The target was a phage tail collar domain-containing protein from the Terrabacteria group.

Target sequence: MDCFIGQIELFPYNFVPQDWIACEGQLLQINANQALYSLLGARYGGNGSTTFGIPNLRGAEPVPGMIYCMALVGLYPMRS

Starting antibody Fv, numbered sequentially along each chain: VH: QVQLQQSGPDVVRPGVSVKISCKGSGYTFTKSAMHWVKQSHAKSLEWIGVIFTLINDAKYNQKFKGKAAITVDKSSSTAYLELARLTSEDSAIYYCASAVGTDPMAYWGQGTSVTVSS VL: DIVLTQSPATLSVTPGDSVSLSCRASQTAENELHWYQQKSHESPRLLIKYATTRFSGIPSRFSGSGSGTDFTLSINSVETEDFGMYFCQQEYGDPLTFGAGTKLELK

This is the structural model for those sequences.
Amino acid sequence: MDCFIGQIELFPYNFVPQDWIACEGQLLQINANQALYSLLGARYGGNGSTTFGIPNLRGAEPVPGMIYCMALVGLYPMRS
Amino acid sequence: QVQLQQSGPDVVRPGVSVKISCKGSGYTFTKSAMHWVKQSHAKSLEWIGVIFTLINDAKYNQKFKGKAAITVDKSSSTAYLELARLTSEDSAIYYCASAVGTDPMAYWGQGTSVTVSS
Amino acid sequence: DIVLTQSPATLSVTPGDSVSLSCRASQTAENELHWYQQKSHESPRLLIKYATTRFSGIPSRFSGSGSGTDFTLSINSVETEDFGMYFCQQEYGDPLTFGAGTKLELK
């Protein structure tokens, strides 16, 4: 099953799957993630001009050792 | 090979607008950001803004809002900087600079000299 | 705005000398600090990205260090082709800003 760009999933792995990023509040370059930026804006941080942030979900896991991850690749969720 | 070719120098009168072009080649234009940088007398550098070419979204240094307009034409792989209502303080060399992937401003055009004279 | 203060303003050296150029930020830039070289009548050339990473094709005599507010560009054994202006530029804040530059010149 395909996922949407920016979709967040909880994984029981001790690694981050390819094309996903752990939701740890990192800053990403807008240039390398233009589609994701068009969805998130700078609402989770960044300078809003070349960088933007993603959510920090460390500590929100229901079980220690699980990882919230965000998809960097996938279908673009169109607004209706 | 990455190459940015800018339009030639302009000498203009105060109050007029100019539009500078920057054509990119040798890379995927829509996977890049195009920055514009002003270099005035004594070699000081000022960031004007950036346009993200895929989503056609421009961001500006607040200092240049109302002065500068950044646009792109994806079909010709060309970015533009338009400067409005020119004064002598706008006389400078203007550079386009491309950021590809996670790299910062790595590839620079040759510069376009703008001279505002009465 | 994050103000970048470069020192010294001018550095006079003989080829073969090793030098360090300083860039100090008025507030943290974390590691979002880049170094450029600009020779007379040329466009800026990226040397170091993200404080410490040499850009592709840049000679190993160039290196960067630091984080936060204090950054250093080092040139080990200066060559005659290295004379020119050196600028730091931060990408952490909005707007992006440049330092005023350090001129590296022949003694």
């Amino acid at each position: 099953m395909d996922c949407f760009i920016g979709q967040i999933e909880l994984f029981p792995y001790n690694f981050v799957p390819q094309d996903w990023i752990a939701c740890e509040g990192q800053l990403l370059q807008i240039n390398a993630n233009q589609a994701l930026y068009s969805l998130l804006g700078a609402r989770y941080g960044g300078n809003g001009s070349t960088t933007f942030g993603i959510p920090n979900l460390r500590g929100a896991e229901p079980v220690p050792g699980m990882i919230y991850c965000m998809a960097l690749v996938g279908l673009y969720p169109m607004r209706s | 090979q990455v190459q940015l070719q800018q339009s030639g120098p302009d000498v203009v009168r105060p109050g007029v607008s100019v539009k500078i072009s920057c054509k990119g080649s040798g890379y995927t234009f829509t996977k890049s950001a195009m920055h514009w940088v002003k270099q005035s007398h004594a070699k000081s550098l000022e960031w004007i803004g950036v346009i993200f070419t895929l989503i056609n979204d421009a961001k500006y240094n607040q200092k240049f809002k109302g002065k500068a307009a950044i646009t792109v034409d994806k079909s010709s792989s060309t970015a533009y900087l338009e400067l409005a209502r020119l004064t002598s303080e706008d006389s400078a060399i203007y550079y386009c600079a491309s950021a590809v992937g996670t790299d910062p401003m790595a590839y620079w055009g040759q510069g376009t000299s703008v001279t505002v004279s009465s | 705005d994050i103000v970048l203060t470069q020192s010294p303003a001018t550095l006079s050296v003989t080829p073969g000398d090793s030098v360090s150029l300083s860039c100090r930020a008025s507030q943290t830039a974390e590691n979002e600090l880049h170094w450029y070289q600009q020779k007379s009548h040329e466009s800026p050339r990226l040397l170091i990205k993200y404080a410490t990473t040499r850009f592709s094709g840049i000679p190993s005599r160039f290196s960067g260090s630091g984080s936060g507010t204090d950054f250093t560009l080092s040139i080990n054994s200066v060559e005659t082709e290295d004379f020119g202006m050196y600028f730091c530029q931060q990408e952490y804040g909005d707007p992006l800003t440049f330092g005023a530059g350090t001129k590296l010149e022949l003694k």

All structures here were modelled, so every effect on binding is a prediction and not a measurement.

The first design carried VH T102E in CDR-H3, where the threonine only grazed target Gln29 and Ala32. In this variant, predicted binding was about as strong as in the starting Fv, which remained the incumbent. Glu102 rested against target Ala32, but that contact apparently added little.

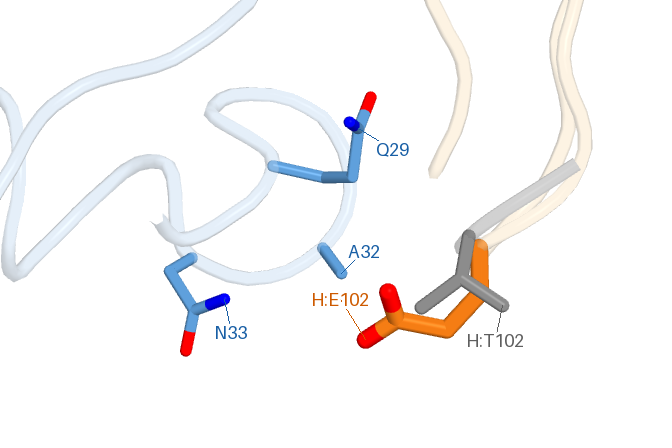
VH T102E beside target Gln29, Ala32 and Asn33, with the old side chain in gray, the new one in orange and the target's residues in blue. In every panel, a dashed line is a polar contact in that particular model; a bond that most other predictions lack is treated as absent in the text.

VH S32N changed a CDR-H1 serine that had a backbone hydrogen bond with target Gln34. The mutation seemed to help predicted binding, and this design became the incumbent. Asn32 bonded to target Asn31 instead, while VH Lys31 picked up a backbone bond with Gln34. VL Tyr50 and Glu91 gained hydrogen bonds to target Gln29, although VH Ile55 lost its packing on target Ser38. An amide can both donate and accept hydrogen bonds, which probably suited this amide-rich patch.

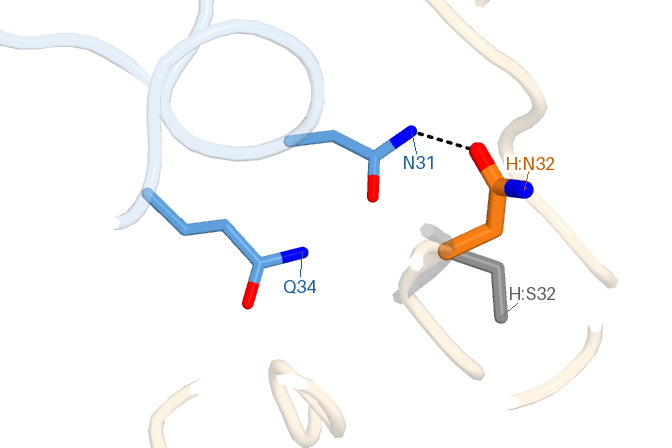
VH S32N with target Asn31 and Gln34.

The next design paired VH D57N with VH G101S. Asp57 lay just within reach of target Tyr37, and Gly101 shared a backbone hydrogen bond with target Asn31. Against the incumbent, the prediction came out worse. The new residues kept those contacts, but the bonds from VH Lys31 to target Gln34 and from VH Asn32 to target Asn31 disappeared. A side chain at position 101 may have disturbed the fit around Asn31, though the lost charge at 57 could not be excluded.

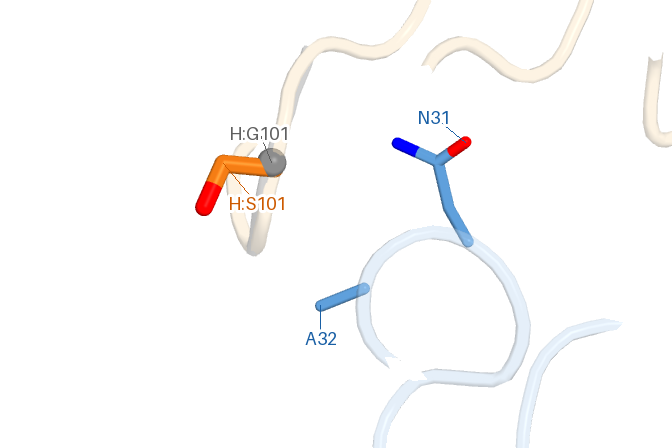
VH G101S with target Asn31 and Ala32.

VH T53V, VH V100S and VL L96F came together. Thr53 and Val100 brushed target Gln34 and Asn31 respectively, while Leu96 packed against target Thr50. The binder with these mutations was predicted to underperform the incumbent by a wide margin. It could not be placed reliably on the target, so its contacts were unknown. Crowding of Thr50 by the phenylalanine ring was one possible cause.

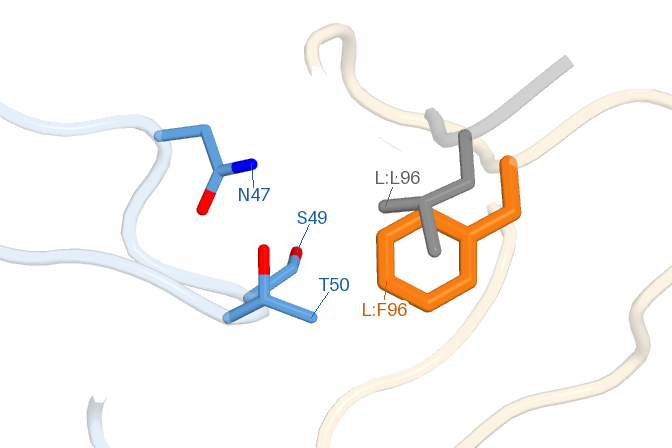
VL L96F with target Asn47, Ser49 and Thr50.

VH T53I was then combined with VL E32P. Both old residues were peripheral, with Thr53 skimming target Gln34 and Glu32 skimming target Gln29. In this variant, modelled binding was stronger than in the incumbent, and both mutations were carried forward. Ile53 still hardly met Gln34, and Pro32 had no lasting contact with the target. However, VH Asn32 gained a backbone bond with Gln34, and VH Ile55 again packed against target Ser38. The benefit was probably indirect, perhaps through loop shape, and could not be assigned to either mutation.

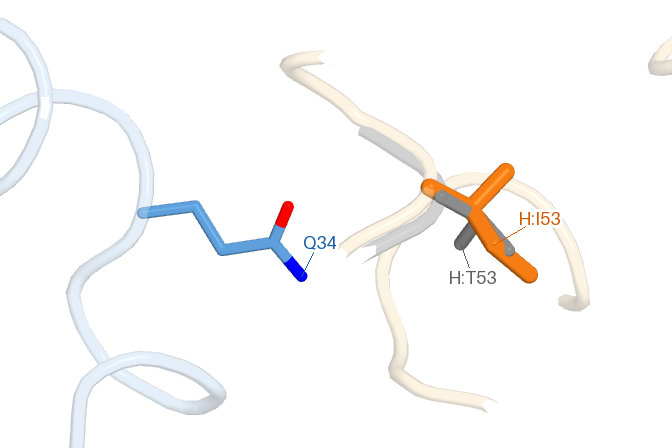
VH T53I with target Gln34.

VH I55Q replaced a CDR-H2 isoleucine that lay against target Gln34 and Ser38 and had a backbone bond with Gln34. The change seemed to hurt predicted binding badly, and no dependable bound arrangement emerged. As the only mutation, it suggested that this helical surface preferred a branched, nonpolar side chain to a flexible, polar one.

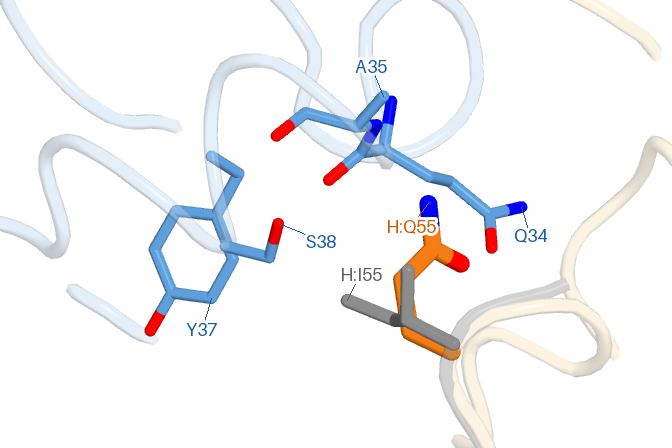
VH I55Q laid onto the earlier design's pose, with target Gln34, Ala35, Tyr37 and Ser38.

Another design joined VH F52W to VH A99V. Phe52 sat against target Ile30, Asn31, Gln34 and Ser49, and Ala99 had a backbone bond with Asn31. Compared with the incumbent, the computed result was far worse. Trp52 reached target Tyr37 but left Asn31, and Val99 packed against Asn31 without the bond. Despite new contacts at target Asn47 and Ser49, VH Asn32 and Ile55 lost their backbone bonds with Gln34, and VH Ala33 lost its packing on Asn31. Extra bulk at either site may have displaced the loops from the helix.

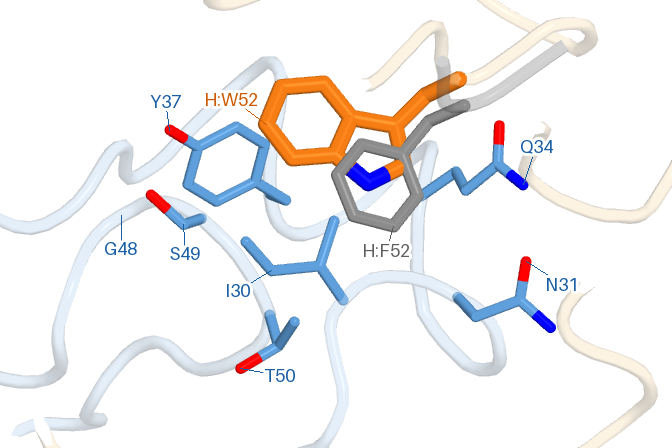
VH F52W with target Ile30, Asn31, Gln34, Tyr37 and Ser49.

VH A33D, VH T102E and VL D94S followed. Ala33 met target Asn31 through packing and a backbone bond, Thr102 by now leaned on target Gln29, and Asp94 hydrogen-bonded to target Ser49. The binder with these mutations was predicted to outbind the incumbent and took its place. Asp33 and Ser94 preserved the old contacts, and Glu102 settled against target Ala32. VH Ile55 added packing on target Tyr37, while VL Gly93 lost a backbone bond with target Asn47. These small shifts did not clearly explain the gain, and T102E alone had been neutral in the starting Fv.

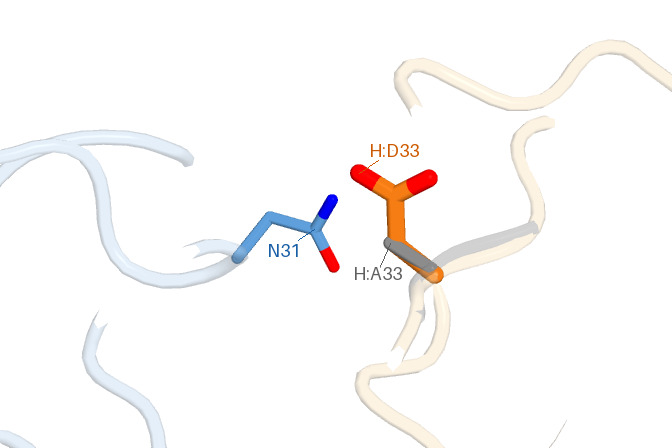
VH A33D with target Asn31.

In CDR-L3, VL E91H, G93S and S94Q were made together. Glu91 had hydrogen bonds to target Gln29 and Thr50, packing on Thr50 and a backbone bond with target Asn47. Gly93 grazed Asn47, and Ser94 bonded to target Ser49. In this variant, expected binding was far weaker than in the incumbent, and the model settled on no reliable complex. Losing the glutamate's hydrogen-bond acceptors was a plausible cause, but it was not tested alone.

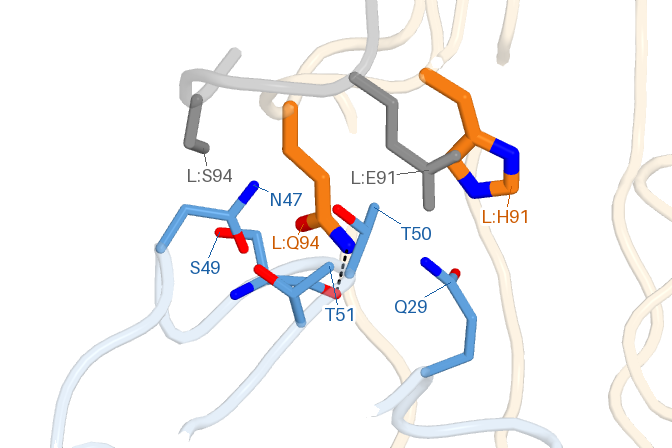
VL E91H and S94Q with target Gln29, Asn47, Ser49 and Thr50.

VH N32D, VH F52T and VL L96A made up the next design. Asn32 bonded to target Asn31 and Gln34, Phe52 spanned target Ile30, Asn31, Gln34 and Ser49, and Leu96 rested on target Thr50. The changes seemed to hurt severely in the prediction, leaving the binding position uncertain. The smaller residues at 52 and 96 probably removed packing, and aspartate lacked the asparagine's side-chain donor. Any of these could have contributed.

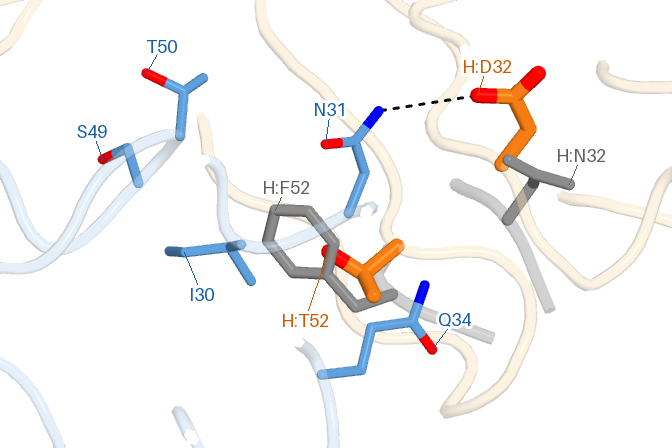
VH F52T and N32D with target Ile30, Asn31, Gln34 and Ser49.

VH I53N, L54H and G101L altered residues facing the target's helical stretch. Ile53 lightly touched target Gln34, Leu54 held it through packing and a backbone bond, and Gly101 had its backbone bond with target Asn31. Set against the incumbent, the design was predicted to be far worse. No trustworthy complex was available to explain this. Leucine may not have fitted in the glycine's place, or the more polar residues may have unsettled CDR-H2.

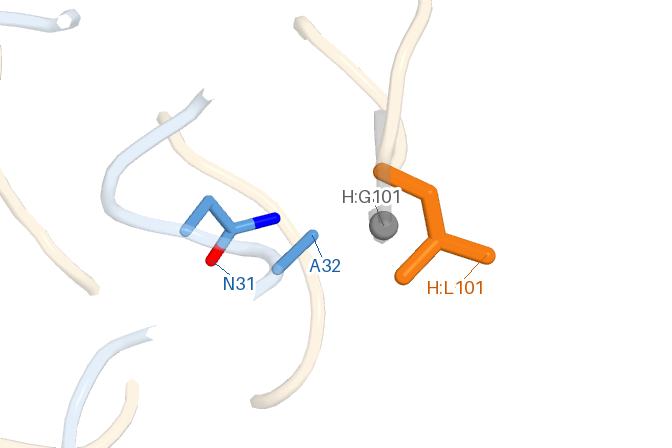
VH G101L with target Asn31 and Ala32.

VL S94L changed only the serine that hydrogen-bonded to target Ser49. The binder with this mutation fell far short of the incumbent in predicted binding. Leu94 lay against target Asn47 and Ser49 but made no hydrogen bond. Aspartate and serine had each supplied that bond, so this target loop appeared to favor a small polar partner over added hydrophobic surface.

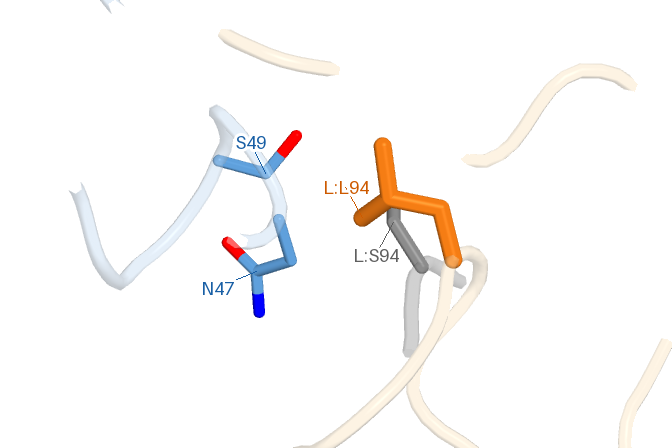
VL S94L with target Asn47 and Ser49.

VH D57R, K59S and A99L were tried next. Asp57 and Ala99 had only marginal contact with target Tyr37 and Asn31 respectively, whereas Lys59 hydrogen-bonded to Tyr37 and packed against it and target Ser49. In this variant, computed binding was much weaker than in the incumbent. Arg57 merely brushed target Tyr37 and Ser38, Ser59 bonded to Ser49, and Leu99 made a backbone bond with Asn31. Some packing appeared elsewhere, but VH Lys31 lost its bond with target Gln34, and VH Phe52 and Ile55 lost their packing on Asn31 and Tyr37 respectively. Serine was probably too short to replace lysine at Tyr37, though its share of the loss was unknown.

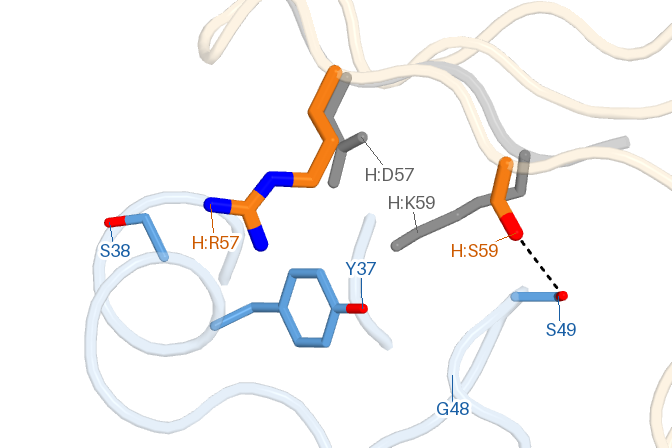
VH K59S and D57R with target Tyr37, Ser38, Gly48 and Ser49.

VH A99D changed the same alanine, at the fringe of target Asn31, on its own. The mutation seemed to do essentially nothing to predicted binding, and the incumbent stayed. Asp99 packed against Asn31, and VH Glu102 gained contact with target Gln29. The position apparently had room for a somewhat larger polar residue without rewarding it.

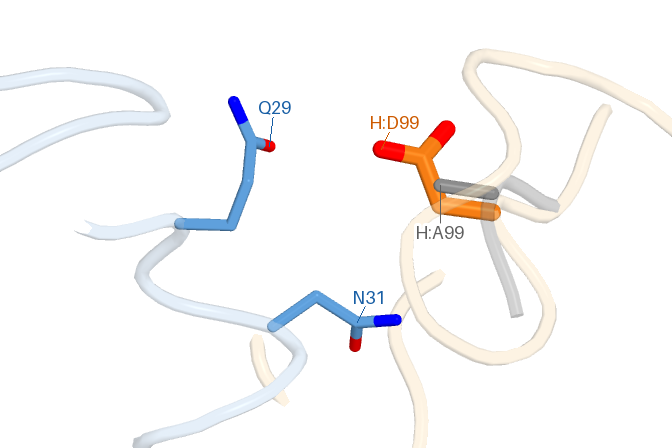
VH A99D with target Gln29 and Asn31.

VH I55T was combined with VL Y92D and VL L96G. Ile55 covered target Gln34, Tyr37 and Ser38 and had a backbone bond with Gln34, Tyr92 skimmed target Asn47, and Leu96 sat against target Thr50. Relative to the incumbent, the prediction was far worse. Thr55 kept only the packing on Gln34, Asp92 remained marginal, and Gly96 made no stable contact. VL Glu91 lost its bonds to target Gln29 and Thr50, and VL Ser94 traded its bond to target Ser49 for packing on Asn47. Trimming the nonpolar side chains may have removed support for the polar contacts, though the added charge could also have mattered.

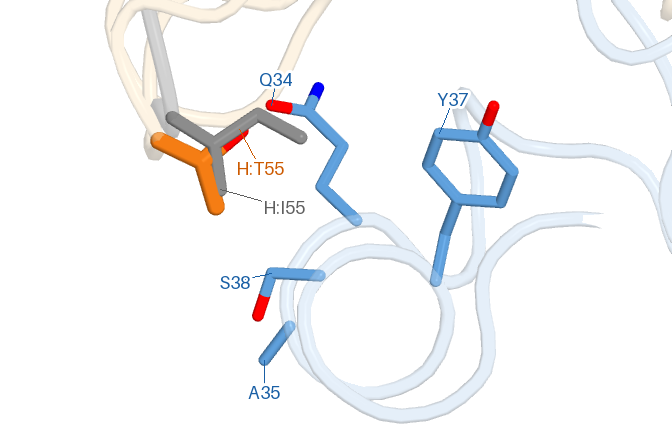
VH I55T with target Gln34, Ala35, Tyr37 and Ser38.

The best design overall carried VH S32N, A33D, T53I and T102E with VL E32P and D94S. It was predicted to bind far better than the starting Fv, and its interface was modelled with confidence.

Final sequence: VH: QVQLQQSGPDVVRPGVSVKISCKGSGYTFTKNDMHWVKQSHAKSLEWIGVIFILINDAKYNQKFKGKAAITVDKSSSTAYLELARLTSEDSAIYYCASAVGEDPMAYWGQGTSVTVSS VL: DIVLTQSPATLSVTPGDSVSLSCRASQTAENPLHWYQQKSHESPRLLIKYATTRFSGIPSRFSGSGSGTDFTLSINSVETEDFGMYFCQQEYGSPLTFGAGTKLELK

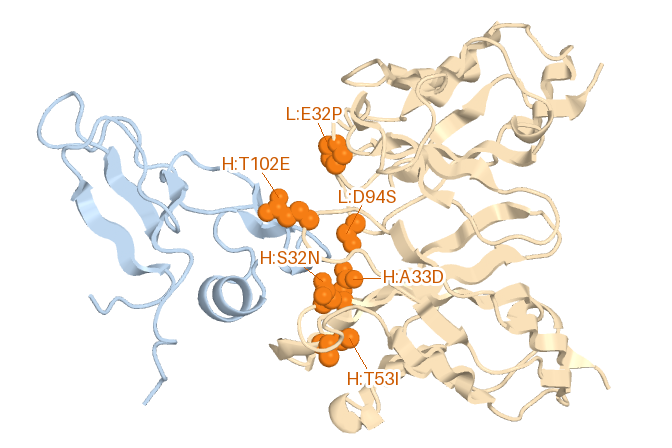
The final complex, with the target in pale blue, the binder in pale orange and the side chains that differ from the start as orange spheres.

The predictions favored a binder that surrounded target Asn31 and Gln34 with hydrogen bonds, using an amide side chain at VH 32 and backbone bonds involving VH 31 to 33, 54, 55 and 101. Packing came from a phenyl ring at VH 52 and branched nonpolar residues at VH 54, VH 55 and VL 96, while the long VH Lys59 reached target Tyr37. Target Gln29, Asn47, Ser49 and Thr50 were best served by polar partners: VL Tyr50, VL Glu91 and a small hydrogen-bonding residue at VL 94.

The clearest mutations to avoid, each tested alone, were glutamine at VH 55 and leucine at VL 94. The predictions also disfavored resizing VH Phe52 or VL Leu96, shortening VH Lys59, replacing VL Glu91 and adding a side chain at VH Gly101, although that evidence came only from combined mutations. New packing did not appear to compensate when the established hydrogen bonds were lost.